A minibinder against S-adenosylmethionine decarboxylase proenzyme

An asparagine on a helix of S-adenosylmethionine decarboxylase proenzyme stood out at this site, hydrogen bonding to the backbone of a loop in the starting 78-residue minibinder. All structures and binding effects described here were computed, and none was measured.

Target: MPDNIFHKHMIIRAEVSHPLKSEKDLKKWLRNLVKTIDMNIVGGPYAKYVTKEGNRGVTGVVMIETSHISIHIWDEEDPSLVQCDVYSCANYSTAEVLNQFRVMEPTKIEYMLLDREKELSCKKSHVHTHEPGVYYKV

Starting binder: MTVKELAAQGNEEGLQLILDEFVKRMLKEPVNNVEDVEVPFALFLVFNGVAFSDLGLTKKQFKEMFEKLLKRIQEAKQ

Backbone model:
């Protein structure tokens, strides 16, 4: 039987022009992401706004039946930095995860894919870097 | 019309224009499998502020769409 990627970990770094800033909005974003990748929440989402100068931004996590998703946003700079981890023992769509970032209007997205099932393996270990060269008119 | 405006039309004509533009962009990219189409398409939509759900397709229809796009791009490259 052919195997899919199991214990899949996406590591995502994004630069965004419209960061999420509220705990409520980040929780909604996390719930939407879990739903989109067909996973089940078993804890949270939990989110906190960090008020320490130099580190301001909303941080959140959700426990899913097979693992977790975390996201950290630093909103003091423009563009704002977003760091996100999506780890699951089941495969999920890379495309669906990336599309969820649209709400923050990213100007740059970088990601890596890790296969962690049998050993720490970076089958697509290269950093994938994407910026708008985006067509806005047909 | 922008990609976002075309997606908002919610009709086959708008979708086809979006796909036509995407295919043109992919002619310069290495494309060997369906993932080489799916991820760039998702990013194309992200940078245009468009959700997958804005296109009005089921998951099955998306799978069929990506398979057709893969063939179309590969044939255009010769």
């Amino acid at each position: 039987m052919p195997d899919n990627i199991f214990h899949k970990h996406m590591i995502i770094r994004a630069e965004v022009s419209h960061p999420l800033k509220s705990e409520k909005d980040l929780k909604k974003w996390l719930r939407n992401l879990v739903k989109t990748i067909d996973m089940n929440i078993v804890g949270g989402p939990y989110a906190k706004y960090v008020t320490k100068e130099g580190n301001r931004g909303v941080t959140g996590v959700v426990m899913i039946e097979t693992s977790h998703i975390s996201i950290h946003i630093w909103d003091e700079e423009d563009p704002s930095l977003v760091q996100c981890d999506v780890y699951s023992c089941a495969n999920y769509s890379t495309a669906e995860v990336l599309n969820q970032f649209r709400v923050m209007e990213p100007t740059k997205i970088e990601y890596m894919l890790l296969d962690r099932e049998k050993e720490l393996s970076c089958k697509k270990s290269h950093v994938h870097t994407h910026e708008p060269g985006v067509y806005y008119k047909v | 019309m922008t990609v976002k405006e075309l997606a908002a039309q919610g009709n086959e004509e708008g979708l086809q224009l979006i796909l036509d533009e995407f295919v043109k962009r992919m002619l310069k990219e290495p494309v060997n499998n369906v993932e080489d189409v799916e991820v760039p398409f998702a990013l194309f939509l992200v940078f245009n502020g468009v959700a997958f759900s804005d296109l009005g397709l089921t998951k099955k229809q998306f799978k069929e769409m990506f398979e057709k796009l893969l063939k179309r791009i590969q044939e255009a490259k010769q």

That asparagine was the target's N99. The binder's third helix lay against the target helix carrying it and reached toward the neighboring strands and loops. Each mutant was made from the current lead, initially the starting binder, and compared with it.

The first mutant had L to Q at position 43, in the binder's third helix, where leucine packed against the target's L98. The substitution appeared detrimental to predicted binding. Glutamine kept that contact, reached the target's H128 and hydrogen bonded to its H126, but this probably did not repay the cost of burying an amide.

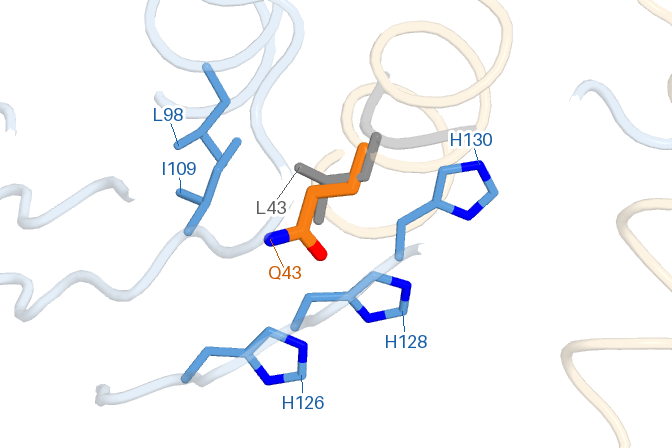
L to Q at position 43 near target L98, H126 and H128, with the old side chain gray, the new one orange and target residues blue. Throughout, dashed lines are the polar contacts of just the one model drawn; only those that persist from model to model count as bonds in the text.

Next came V to E at position 3, in the first helix, where valine grazed the target's Y136. With glutamate included, the binder was predicted to underperform the current lead. The new side chain only brushed target Y135, Y136 and V138, perhaps bringing a charge near nonpolar surface without a partner.

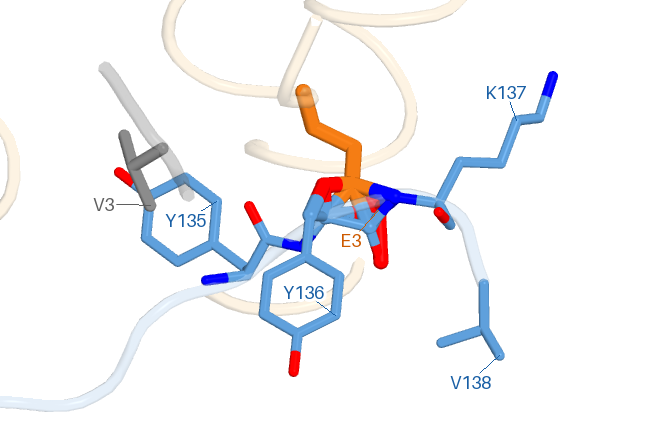
V to E at position 3 near target Y135 to V138, with the old binder laid onto the new pose.

A to Q at position 42 replaced a third-helix alanine resting on the target's A95. Relative to the current lead, this made a poorer binder in the model. Glutamine hydrogen bonded to target N99, while binder V46 and V50 lost their contacts with it, suggesting that the longer side chain displaced its neighbors.

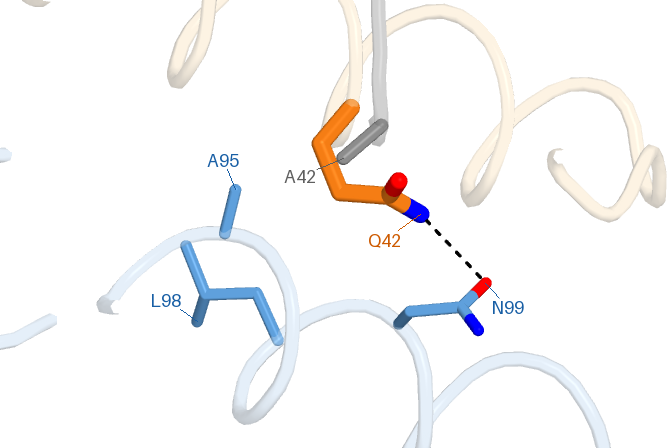
A to Q at position 42 beside target A95, L98 and N99.

One turn along, V to Q at position 46 changed a valine nestled among the target's N99, R102 and P106. Upon this substitution, the complex was predicted to form far less readily. No reliable pose emerged, so I can only infer that the spot suits a compact, nonpolar group.

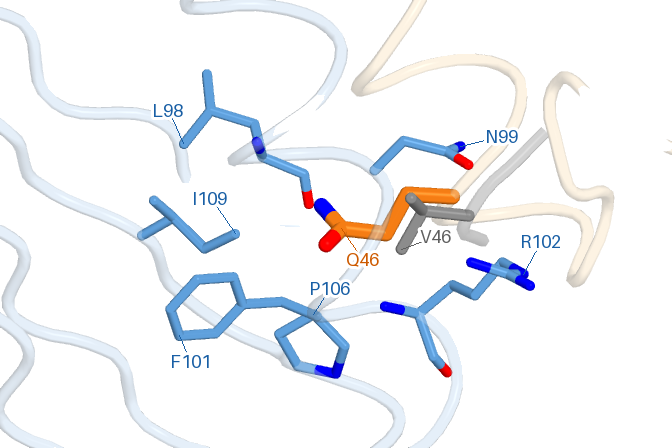
V to Q at position 46 among target L98, N99, R102 and P106.

L to W at position 43 put a large ring in place of the leucine on target L98. Predicted binding worsened. Tryptophan touched target L98, I109 and H128, but binder F47 lost I109, so the extra bulk may have crowded that neighbor.

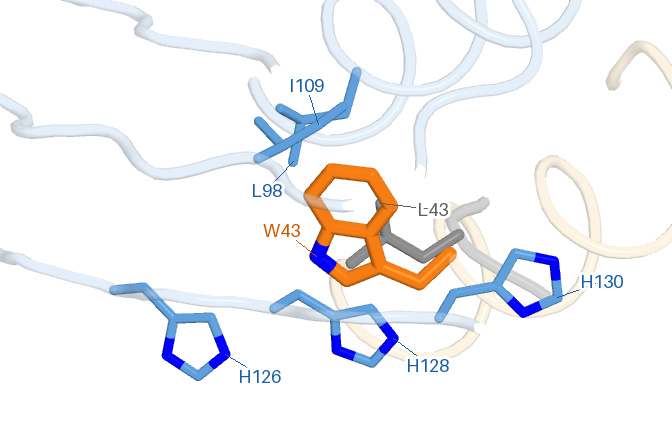
L to W at position 43 near target L98, I109 and H128.

In the loop after the third helix, V to F at position 50 altered a residue whose backbone hydrogen bonded to target N99. This mutant was expected to bind less strongly than the current lead. The bond survived and the ring found no packing partner; the contacts did not explain the decline.

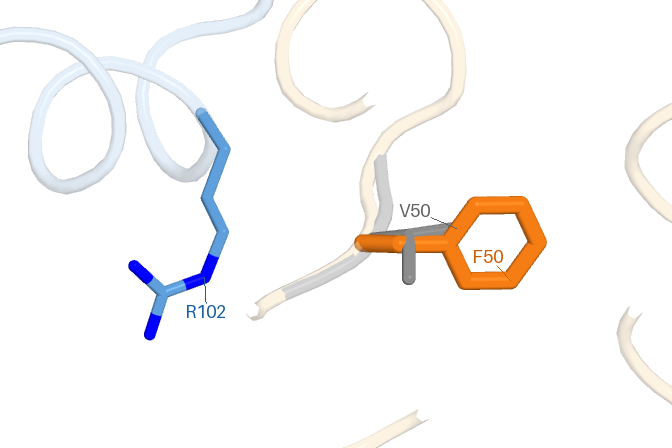
V to F at position 50 near target R102.

F to L at position 47 removed a third-helix ring lying against the target's P106, T107, I109 and H130. The substitution appeared severely detrimental to computed binding. The complex could not be modelled with confidence, leaving the cause open, but staying hydrophobic was evidently not enough.

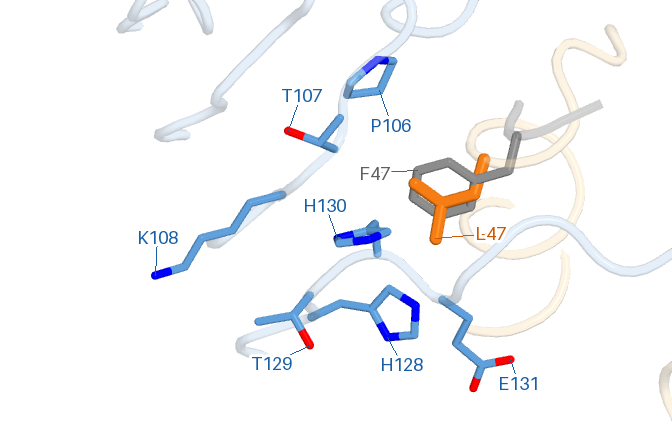
F to L at position 47 near target P106, T107, H128 and H130.

F to Y at position 47 added a hydroxyl to the same ring. With it, the binder was predicted to track the current lead closely. Tyrosine kept target P106, T107 and H130 and exchanged I109 for T129, apparently an even trade. Phenylalanine stayed.

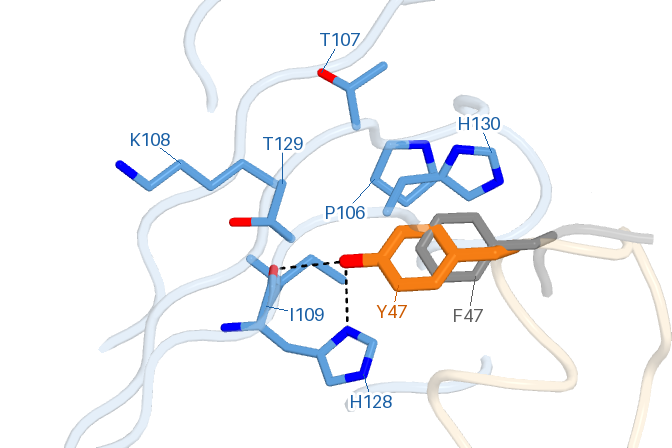
F to Y at position 47 near target P106, T107, I109, T129 and H130.

L to A at position 43 trimmed the leucine that met target L98. The modelled result was a poorer binder than the current lead. Alanine touched target H128 but no longer L98, and binder F52 lost its backbone bond to target N99. Together with glutamine and tryptophan, this suggested a need for a medium-sized hydrophobe.

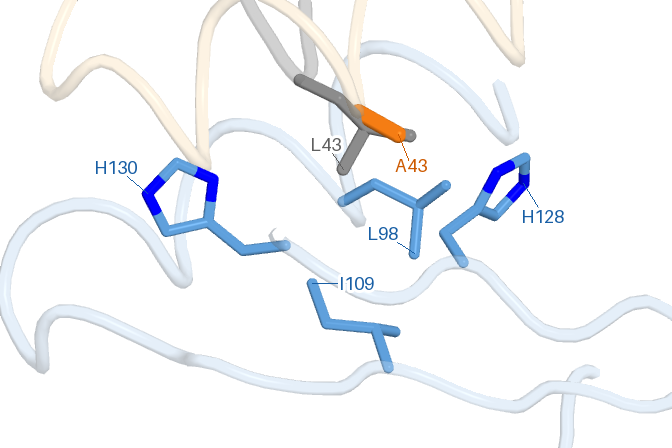
L to A at position 43 near target L98 and H128.

F to K at position 52 replaced a loop residue that covered target A95, E96 and N99 and bonded to N99 through its backbone. The complex was then predicted to form less readily. Lysine made a salt bridge to E96 but gave up the other contacts, and an exposed ion pair was probably worth less than the ring's packing.

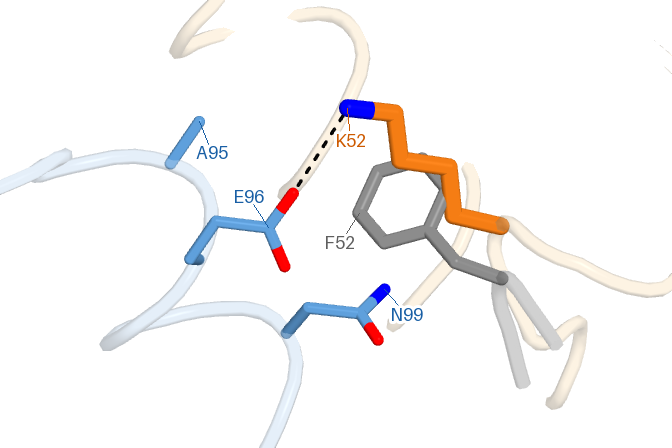
F to K at position 52 beside target A95, E96 and N99.

Next door, A to S at position 51 changed a loop alanine touching the target's R102. Predicted binding improved, and this mutant became the current lead. Serine still touched R102; binder E35 gained target D3 and binder V39 gained target A95, while V50 lost its bond to target N99. The hydroxyl showed no bond to the target, so a subtle reseating may have been responsible.

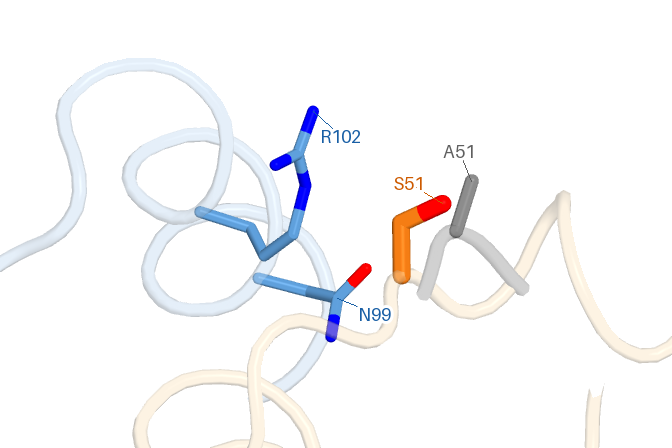
A to S at position 51 near target N99 and R102.

S to N at position 51 then enlarged that serine against target R102. The mutant was expected to bind much less strongly than the current lead. Asparagine kept R102 and binder V50 recovered its bond, but binder F52 lost target E96. Possibly only small residues fit this loop position, though such modest changes hardly explained so large a drop.

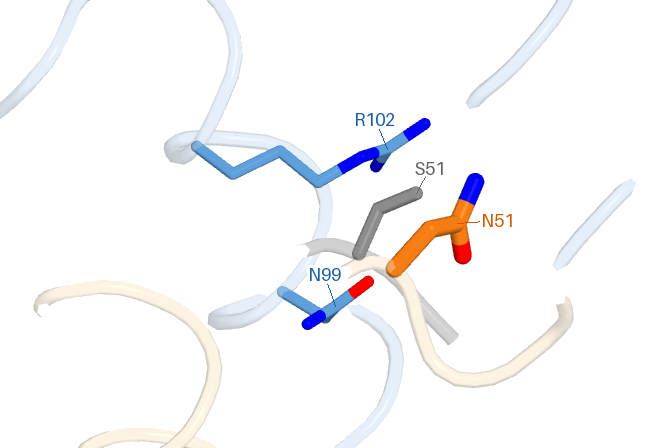
S to N at position 51 near target N99 and R102.

V to L at position 39 lengthened a third-helix side chain sitting on target T94 and A95. The substitution appeared strongly detrimental in the prediction. Leucine kept both and reached target K124, but binder E35 came away from target P2 and D3, as though this end of the helix had been levered up.

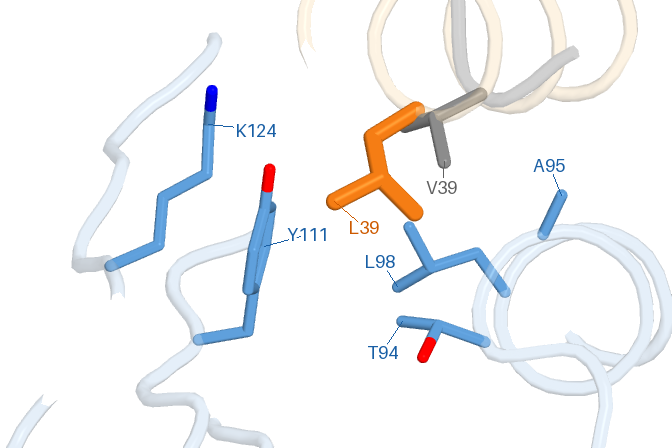
V to L at position 39 near target T94, A95 and K124.

E to D at position 35 shortened that glutamate, which touched target P2 and D3 with its charge close to the latter's. With aspartate, the binder was predicted to match the current lead, and glutamate was kept. Aspartate held P2 and stayed near D3, presumably leaving the repulsion unresolved.

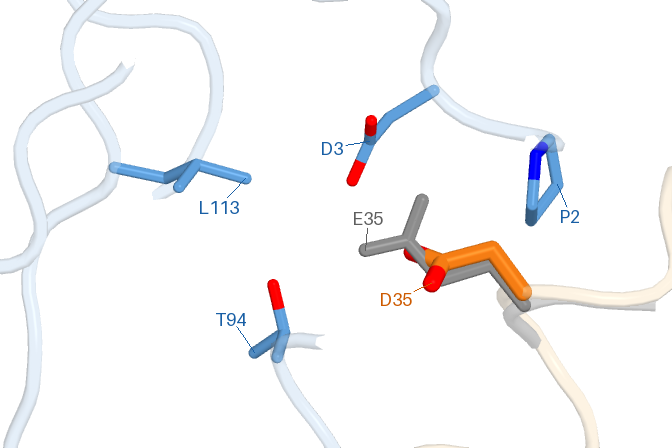
E to D at position 35 near target P2 and D3.

F to D at position 47 put a small acid in place of the ring, which now spanned target P106 to I109, T129 and H130. This made a better binder in the model and became the current lead, retaining S51. Aspartate hydrogen bonded to target H128 and packed against it and H130. Binder L43 also gained H128, and V50 regained target N99. A carboxylate suits histidine partners, and this pairing plausibly compensated for the lost ring in a way leucine could not.

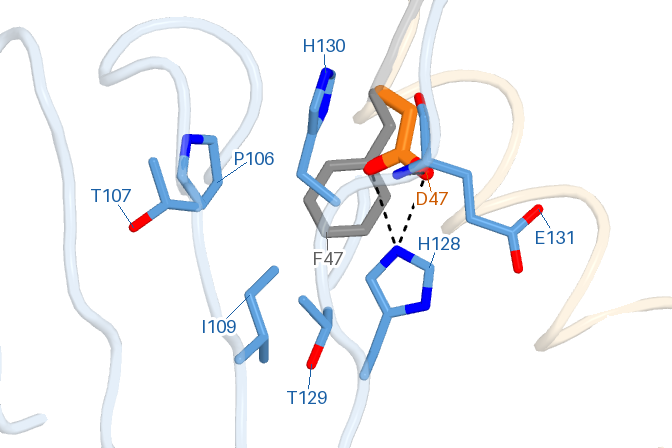
F to D at position 47 near target P106, H128 and H130.

D to P at position 47 replaced the aspartate engaging target H128 and H130. Upon this substitution, the complex was predicted to form less readily. Proline touched target H130 and Y136 but lost the H128 bond, and may also have strained the helix.

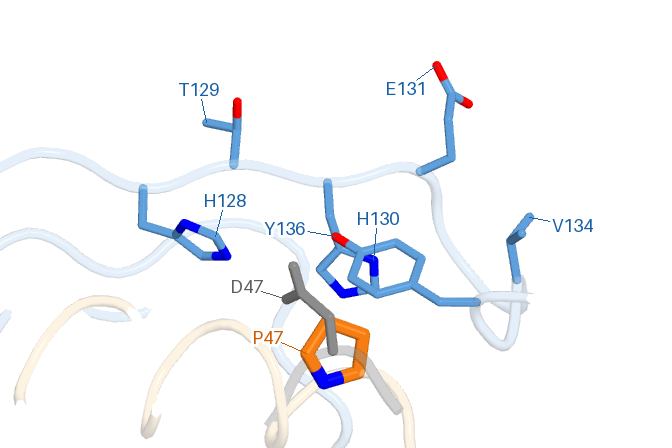
D to P at position 47 near target H128, H130 and Y136.

F to K at position 52 was tried again, now alongside S51 and D47, with the ring still covering target A95, E96 and N99. Predicted binding worsened sharply. Lysine again traded that packing for a salt bridge to E96, and binder K59 lost its salt bridge to target D38, supporting the inference that the ring helped seat the binder.

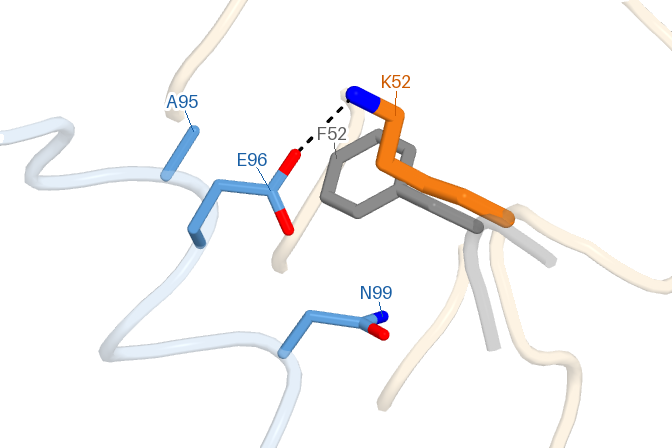
F to K at position 52 beside target A95, E96 and N99.

The best design overall carried A to S at position 51 and F to D at position 47. It was predicted to bind far better than the start, with a confidently modelled interface.

Final binder: MTVKELAAQGNEEGLQLILDEFVKRMLKEPVNNVEDVEVPFALFLVDNGVSFSDLGLTKKQFKEMFEKLLKRIQEAKQ

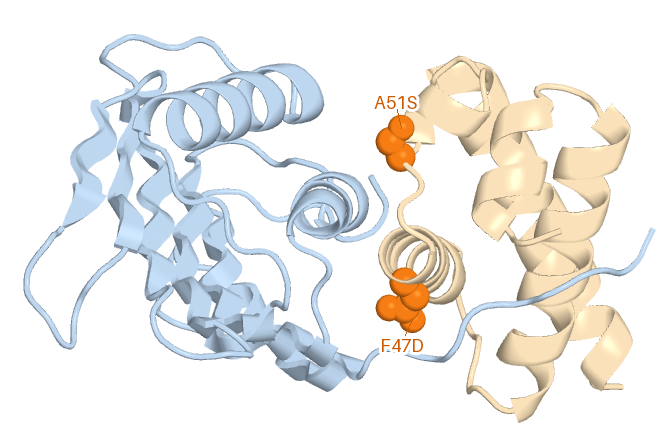
The final complex, with the target pale blue, the binder pale orange and the side chains that differ from the start as orange spheres.

The predictions favored close, mostly nonpolar packing along the target helix from T94 to R102: binder valine at 39, alanine at 42, leucine at 43, valine at 46 and phenylalanine at 52. Around this core, they preferred aspartate at binder position 47, facing target H128 and H130, and a small serine at 51. The backbone of binder V50 bonded to target N99, binder K59 paired with target D38, and either acid served at binder position 35.

They disfavored extra bulk at binder positions 39, 43, 50 and 51, alanine at 43, glutamine at 42, 43 or 46, leucine or proline at 47, glutamate at 3 and lysine at 52. In these models, a new polar contact at the expense of the helical core did not pay, whereas one at the histidine-lined edge did.